# Tuning a nanobody against an Undibacterium effector binding domain

The target is an effector binding domain-containing protein from Undibacterium, and the sequence used here may be just one domain of it.

Target sequence: MKQQQIAGFYVSGPCVRTTNAAETGPNGRIPGLWGSFFASQPDLSQSMYGVYSHYASDLHGEFNVTAGVKADIDTTPGVHIQSGSYLAFPAQGTMPDAIIQTWQTIWEHFAQQHDYERAYGTDFEEYLGPESGIIYIGIKPRSV

The site spans helices, strands and loops. The binder is a nanobody of 112 residues, whose three variable loops are CDR1, CDR2 and CDR3.

Starting design: EVQLVESGGGLVQAGGSLRLSCVASGIILKDHVLAWYRQPPGNERDWVATIMWSSTYYADSVKGRFTVSRDNAKNTLYLQMNSLEPEDTATYYCWDYDEGIWGQGTLVTVSS

Folding the sequences together gives this model.
């Protein structure tokens, strides 16, 4: 993984509100979200994004998920990816397994103490191709 | 010329099955994001299913009954349709998101 500064930008696409607990059960909303995204017949000459935002608290609370493409202007439905510091975790290998494995690495990484912690602003997945993606996790200096 | 050609449509009784094929020429479908859409008579074109690499997504109305798949060796996209209902009557089109092209369509008629 690598620390990067990200200038904020907009992602246009459908959105749902859910929890990690709900997504492990039979009534998870994320598969339907991607269905809605594809139903709109999006232009896939650009990267696809999955954006996690509007956290009620931390990984245990509610959050929004947006499936979309980068937009030149703020749109509805859509989300603004916050400017700031991110850790970039490359996801290499067959999708979706590579993304799933990379989230496991992320959770293990933040289970250890560092000079930074998750910001819980925006986190996002960038899908670059059939075997290539990146997960960006927003970070801030650790509170003592 | 890049073309997508659908086949496998026809008349089938409710509860029956059909398999649609979409064969590409002039392009290689491997790693493309591909979809099936359908247009019921007198209505707008509706999304049915998408295959994105190894992931598949389905409209609620077909989930559990239809399966999208790809055979890269044959350069072909498939739609297996089971437990067909009269509301599945439509012209079915394949769509290649990477190329931005439609096939010509294949008609499926489900009789009661």
């Amino acid at each position: 993984m690598k620390q990067q500064q990200i200038a904020g930008f907009y992602v246009s696409g459908p959105c749902v509100r859910t929890t990690n607990a709900a997504e492990t059960g039979p009534n998870g909303r994320i598969p339907g979200l991607w269905g809605s995204f594809f139903a709109s017949q999006p232009d896939l000459s650009q990267s696809m994004y999955g954006v996690y935002s509007h956290y009620a608290s931390d990984l245990h609370g509610e959050f929004n998920v947006t499936a979309g493409v980068k937009a030149d202007i703020d749109t509805t439905p859509g989300v603004h990816i916050q400017s700031g510091s991110y850790l970039a975790f490359p996801a290499q290998g067959t999708m979706p397994d590579a993304i799933i494995q990379t989230w496991q690495t992320i959770w293990e990484h933040f289970a250890q103490q560092h000079d930074y912690e998750r910001a819980y602003g925006t986190d996002f997945e960038e899908y670059l191709g059939p075997e290539s993606g990146i997960i960006y996790i927003g970070i801030k200096p650790r509170s003592v | 010329e890049v073309q997508l050609v659908e086949s496998g449509g026809g008349l089938v009784q409710a509860g029956g099955s059909l398999r649609l094929s979409c064969v590409a020429s002039g392009i290689i479908l491997k790693d493309h994001v591909l979809a099936w859409y359908r247009q019921p008579p007198g209505n707008e074109r509706d999304w049915v299913a998408t295959i994105m690499w190894s992931s598949t997504y389905y409209a609620d109305s077909v989930k559990g009954r239809f399966t999208v798949s790809r055979d890269n060796a044959k350069n072909t996209l498939y739609l297996q349709m089971n437990s067909l209902e009269p509301e599945d009557t439509a012209t079915y089109y394949c769509w290649d998101y990477d190329e931005g092209i439609w096939g010509q369509g294949t008609l499926v008629t489900v009789s009661s």

Both chains are numbered sequentially, without an antibody numbering scheme. On the target, the site includes helical residues Trp34, Gly35, Phe38, Ala39 and Pro96, strand residues Met48, Tyr127 and Gly129, and loop residues Gln41 to Ser45, Met95 and Pro130. All structures and binding outcomes here are computational estimates, and none has been measured. Each design adds substitutions to the best design so far and is compared with it.

## Where CDR1 and CDR2 meet the target

The first design makes the substitution D31F in CDR1 and scores above the starting design. The binder's Asp31 rests against the target's Pro130, whereas the new phenylalanine only grazes it. Aromatic rings often sit well on proline, but so faint a contact does not explain the gain. D31F is carried forward.

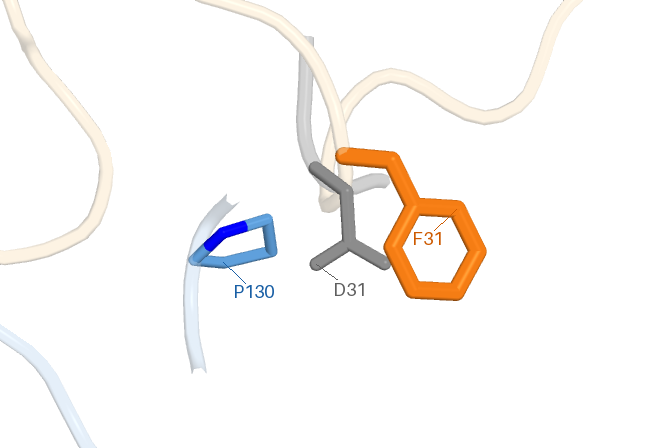
D31F beside the target's Pro130, with the old side chain in gray, the new one in orange and target residues in blue. Each close-up shows one of several predicted models, with close polar atoms joined by dashes; the text follows the consensus of the predictions, so the two can differ.

With Y57N in CDR2, predicted affinity falls sharply. The binder's Tyr57 lies against the target's Trp34 and Phe38, and with asparagine there the nanobody has no reliably modelled position. A small polar amide is probably a poor replacement for a broad ring on this aromatic patch. Tyr57 stays.

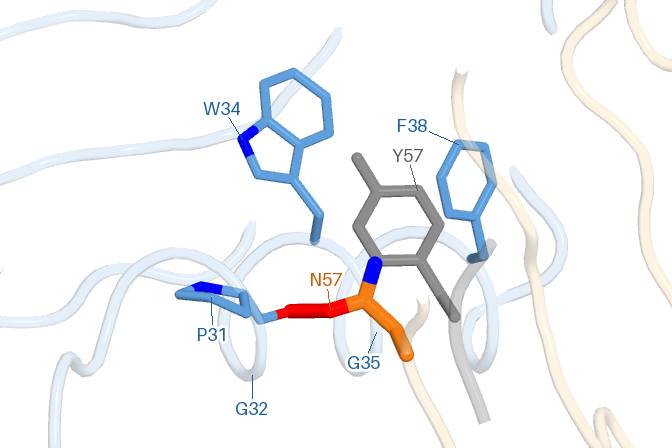
Y57N with the target's Trp34, Gly35 and Phe38.

Y57G, at the same position, also comes out far behind in the prediction, again without a dependable binding geometry. Glycine removes the side chain that covers the target's Trp34 and Phe38 and makes the backbone more flexible. Both results suggest that this patch needs covering, and the substitution is dropped.

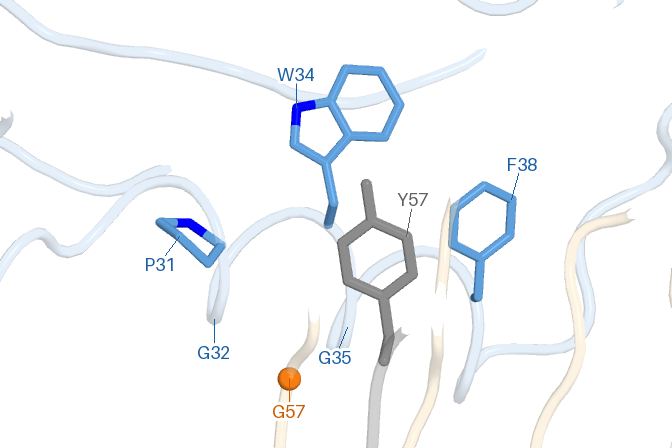
Y57G near the target's Trp34, Gly35 and Phe38.

S54L, also in CDR2, is predicted to be strongly deleterious. The binder's Ser54 hydrogen-bonds to the backbone of the target's Met95, while the leucine version yields no trustworthy complex. Leucine lacks the hydroxyl and is much bulkier, so either a lost bond or crowding could be responsible. Serine is retained.

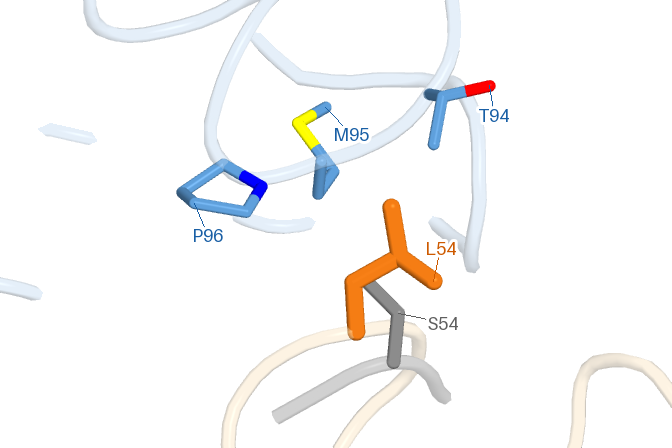
S54L alongside the target's Thr94, Met95 and Pro96.

## CDR3, the target's Leu44 loop and nearby CDR2 positions

The CDR3 substitution D98K scores far above the best design so far. The binder's Asp98 only brushes the target's Leu44, but lysine settles against it. Other contacts appear too: the binder's Tyr97 forms a backbone-to-backbone hydrogen bond with Leu44, its Phe31 rests on the target's Pro130, and its Tyr57 reaches the target's Gly35.

The long hydrocarbon stem of lysine plausibly suits a leucine neighbour better than a short carboxylate does. The charge also reverses, though no salt bridge is seen. D98K joins D31F.

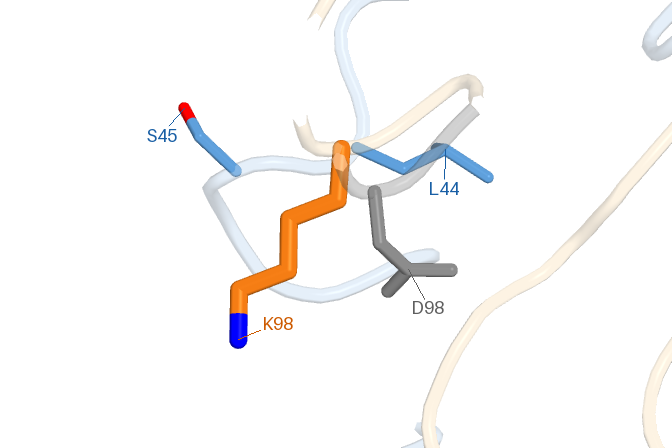
D98K next to the target's Leu44 and Ser45.

Back in CDR2, S54G is predicted to be neutral. Glycine gives up the serine's hydrogen bond to the backbone of the target's Met95 and makes only glancing contact with Met95 and Pro96. That bond therefore seems dispensable, and bulk becomes the likelier problem with leucine. With nothing gained, Ser54 stays.

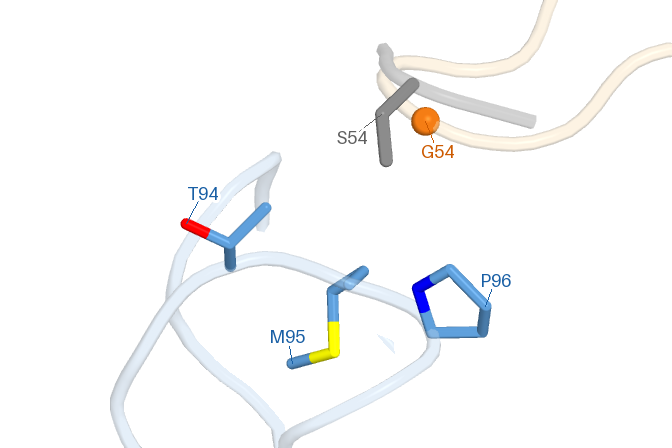
S54G with the target's Thr94, Met95 and Pro96.

The next design combines Y97P and K98S in CDR3, and its predicted affinity drops steeply. The binder's Tyr97 hydrogen-bonds to the backbone of the target's Phe38 and lies against Phe38, Gln41, Pro42 and Leu44. Proline keeps only the Leu44 contact and the backbone bond to it, while the binder's Ser98 scarcely reaches the target's Leu44 and Ser45.

Elsewhere, the binder's Phe31 moves from the target's Pro130 to Leu44, Tyr127 and Leu128. The binder's Val33 loses the target's Phe38, and its Trp53 loses Gly129. Shrinking both side chains seems to unsettle the wider interface, but their shares cannot be separated. Neither is kept.

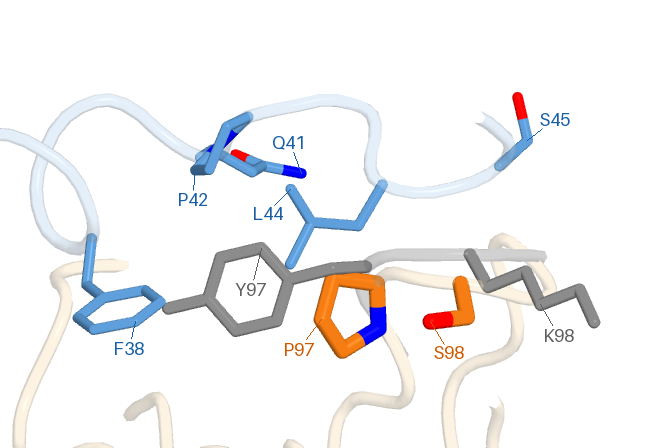
Y97P and K98S against the target's Phe38, Gln41, Pro42, Leu44 and Ser45.

Pairing S55A in CDR2 with Y97F in CDR3 gives a design that scores below the best so far. Alanine sits against the target's Pro96, which the binder's Ser55 hardly reaches. Phenylalanine preserves the tyrosine's packing and its backbone bond with the target's Leu44, but lacks the hydroxyl and loses the hydrogen bond to the Phe38 backbone. The binder's Tyr57 also slips off the target's Gly35. The missing bond is a plausible cause, although two residues change at once. The pair is set aside.

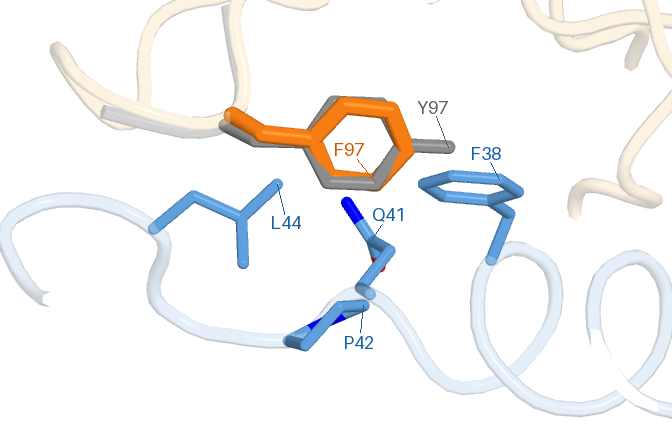
Y97F among the target's Phe38, Gln41, Pro42 and Leu44.

T50S in CDR2 together with Y97I in CDR3 comes out far behind in the prediction. The binder's Thr50 and Tyr97 both touch the target's Phe38, and once they are replaced, the nanobody cannot be placed with confidence. Serine removes a methyl group, and isoleucine removes both ring and hydroxyl. Poorer coverage of Phe38 may be the cause, through either substitution or both, and both are discarded.

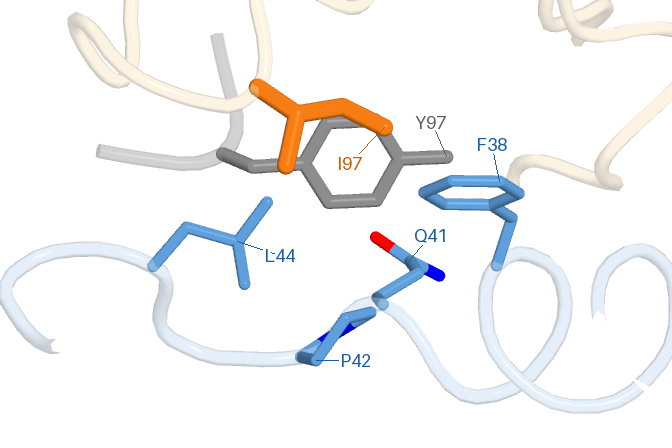
Y97I with the target's Phe38, Gln41, Pro42 and Leu44.

## Around the target's Trp34, Phe38 and Pro130

A design with S54G and Y57F in CDR2 scores level with the best design so far. Glycine again loses the hydrogen bond to the target's Met95, while phenylalanine covers the target's Trp34, Gly35 and Phe38 just as tyrosine does. Since S54G alone is predicted to be neutral, the hydroxyl of the binder's Tyr57 appears to add little. Neither substitution is adopted.

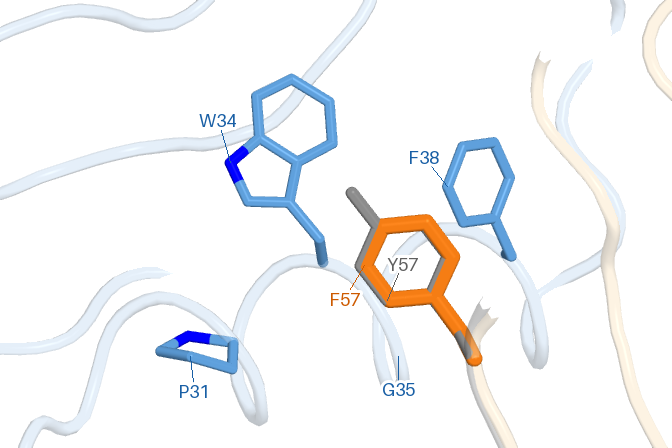
Y57F facing the target's Trp34, Gly35 and Phe38.

F31D restores the original CDR1 residue and leaves predicted affinity essentially unchanged. Both side chains rest on the target's Pro130. The earlier advantage of phenylalanine is not apparent now that the binder carries Lys98, which illustrates how a substitution's value can depend on its background. Phe31 remains in the best design so far.

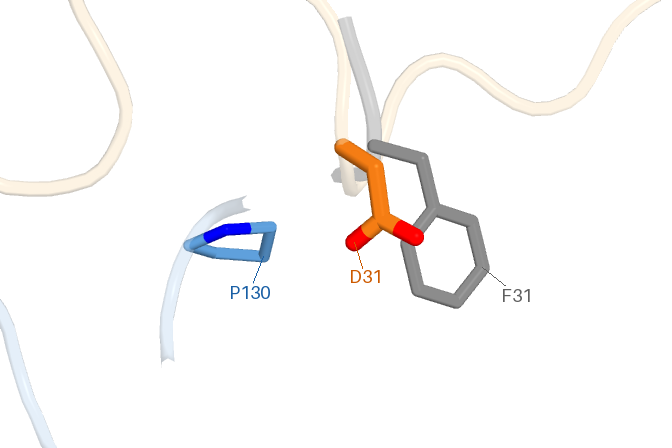
F31D beside the target's Pro130.

Y57H is predicted to be deleterious. Histidine still meets the target's Gly35 and Phe38 but no longer reaches Trp34. Its smaller, more polar ring probably covers this hydrophobic surface less well than tyrosine or phenylalanine, so the binder keeps Tyr57.

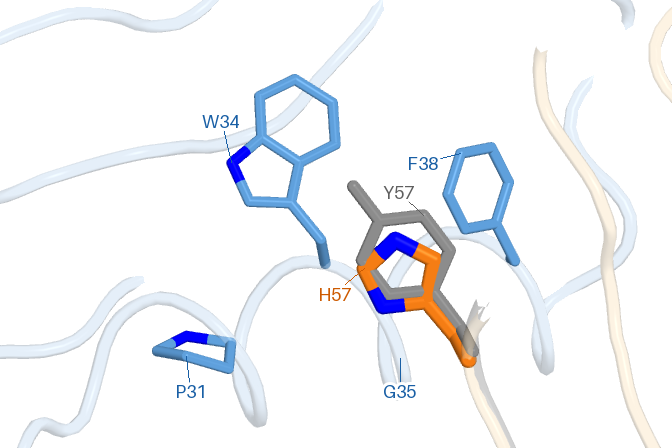
Y57H near the target's Trp34, Gly35 and Phe38.

With V33I in CDR1, the design comes out even in the prediction. The binder's Val33 touches the target's Phe38 and Leu44, and isoleucine keeps these contacts while extending to Met48. There seems to be room for the extra carbon, but an added contact need not bring an advantage. Valine stays.

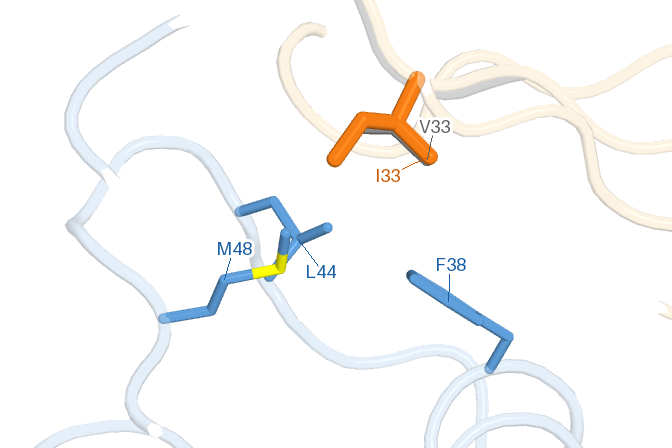
V33I among the target's Phe38, Leu44 and Met48.

## The target's Pro96, Gln41 and strand surface

L29V in CDR1 and S55A in CDR2 together raise predicted affinity. Neither leucine nor valine at binder position 29 makes lasting contact with the target. Alanine again nestles against the target's Pro96, where a methyl group may suit the nonpolar ring better than a serine hydroxyl.

That is the visible change, but Val29 could act indirectly through loop shape, so the credit belongs to the pair. The result also makes Y97F the likelier cause of the earlier loss with S55A. L29V and S55A are both carried forward.

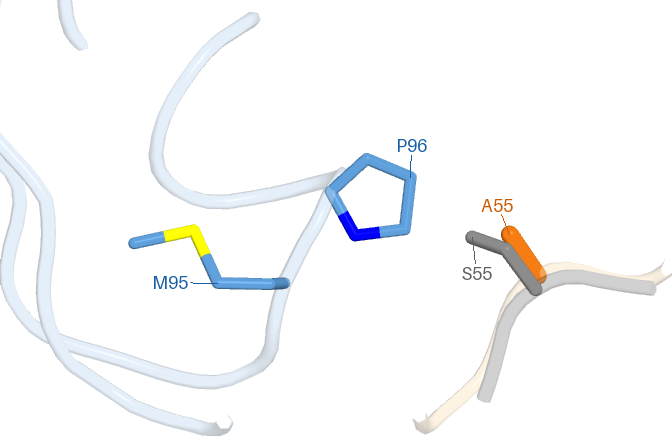
S55A by the target's Met95 and Pro96.

Combining F31D in CDR1 with W95Y in CDR3 comes out ahead in the prediction. Aspartate maintains the contact with the target's Pro130. The binder's Trp95 leans on the target's Gln41, and tyrosine does the same while adding a hydrogen bond to it. The binder's Met52 also gains contact with the target's Pro96.

F31D alone is predicted to be neutral in an earlier background, so W95Y is the probable source of the gain, perhaps because a ring with a hydroxyl complements the glutamine amide. Both substitutions are kept.

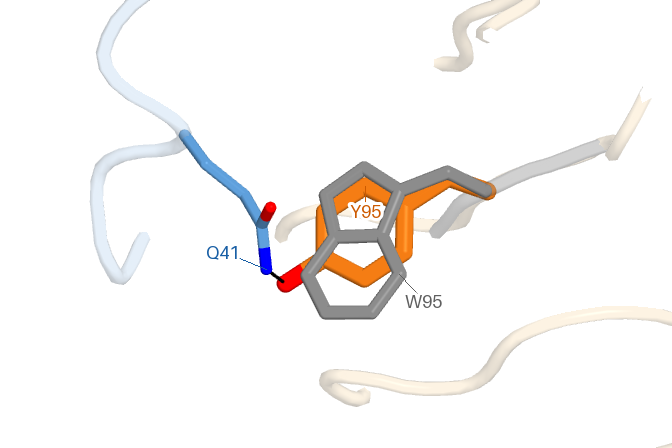
W95Y next to the target's Gln41.

When W53Y in CDR2 is paired with Y97L in CDR3, predicted affinity falls. The binder's Trp53 spans the target's Met48, Met95, Tyr127, Gly129 and Pro130, and the smaller tyrosine misses Met48 and Tyr127. Leucine holds on to the target's Pro42 and Leu44, including the Leu44 backbone bond, but gives up Gln41 and both the contact and the hydrogen bond with Phe38.

The binder's Asp31 and Met52 also come away from the target's Pro130 and Pro96, respectively. Either substitution could account for the decline, and neither is retained.

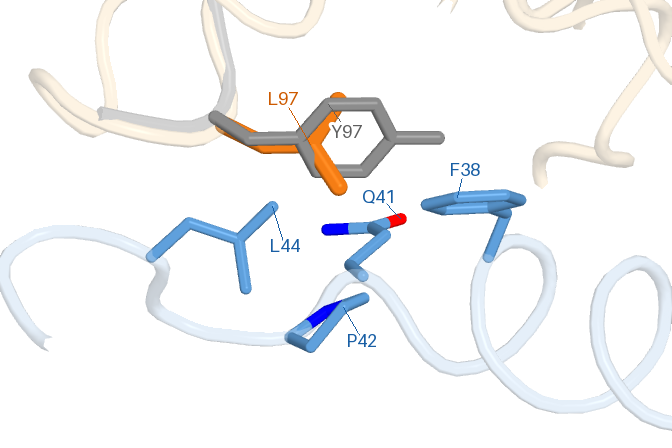
Y97L with the target's Phe38, Gln41, Pro42 and Leu44.

A design carrying W53I and Y57I in CDR2 scores far below the best design so far. Of the target surface that tryptophan covers, the binder's Ile53 reaches only Pro130, whereas its Ile57 still touches the target's Trp34 and Phe38. The binder's Asp31 and Met52 again lose their proline partners, and its Ser54 loses a backbone-to-backbone bond with the target's Met95. The contacts point mainly to the missing indole ring, though Y57I may contribute. Both are dropped.

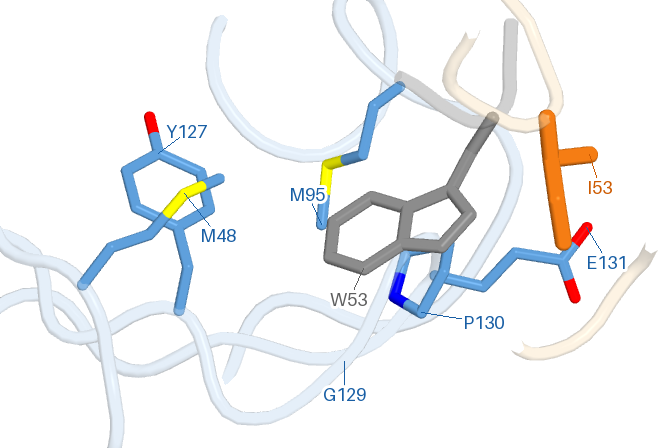
W53I facing the target's Met48, Met95, Tyr127, Gly129 and Pro130.

## The interface as a whole

The best design overall carries L29V, S55A, W95Y and D98K, with position 31 back at aspartate. It scores far above the starting design, and its interface is modelled with confidence.

Final design: EVQLVESGGGLVQAGGSLRLSCVASGIIVKDHVLAWYRQPPGNERDWVATIMWSATYYADSVKGRFTVSRDNAKNTLYLQMNSLEPEDTATYYCYDYKEGIWGQGTLVTVSS

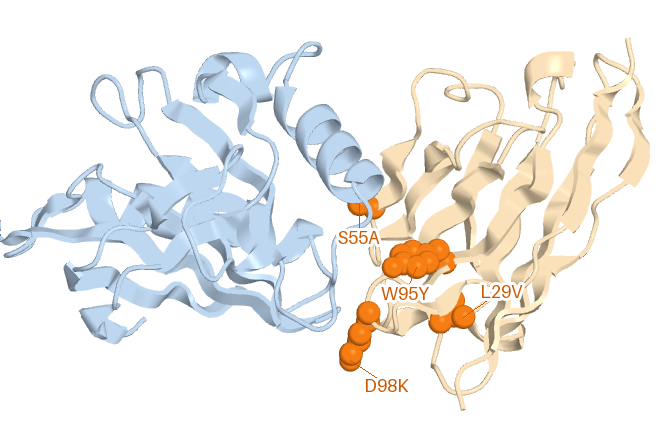
The whole final complex, with the target in pale blue, the binder in pale orange and side chains that differ from the start as orange spheres.

The predictions favor broad rings at three binder positions. Trp53 covers the target surface from Met48 and Met95 to Pro130. Position 57 takes tyrosine or phenylalanine against the target's Trp34 and Phe38. Tyr97 links the target's Phe38 to the Leu44 loop through packing and hydrogen bonds. Every design replacing Trp53 or Tyr97 comes out behind, although each also carries another substitution. The binder's Tyr37, Trp47, Thr50 and Met52 complete the surround of the target's Phe38, but none is varied alone.

Around this core, the predictions favor lysine at binder position 98 against the target's Leu44, probably tyrosine at 95 for a hydrogen bond to the target's Gln41, and alanine at 55 against the target's Pro96, in company with Val29. Binder position 31 accepts aspartate or phenylalanine, 33 accepts valine or isoleucine, and 54 accepts serine or glycine. The changes to avoid, on these predictions, are bulk at 54, a small side chain or histidine at 57, and any trimming of the rings at 53 and 97.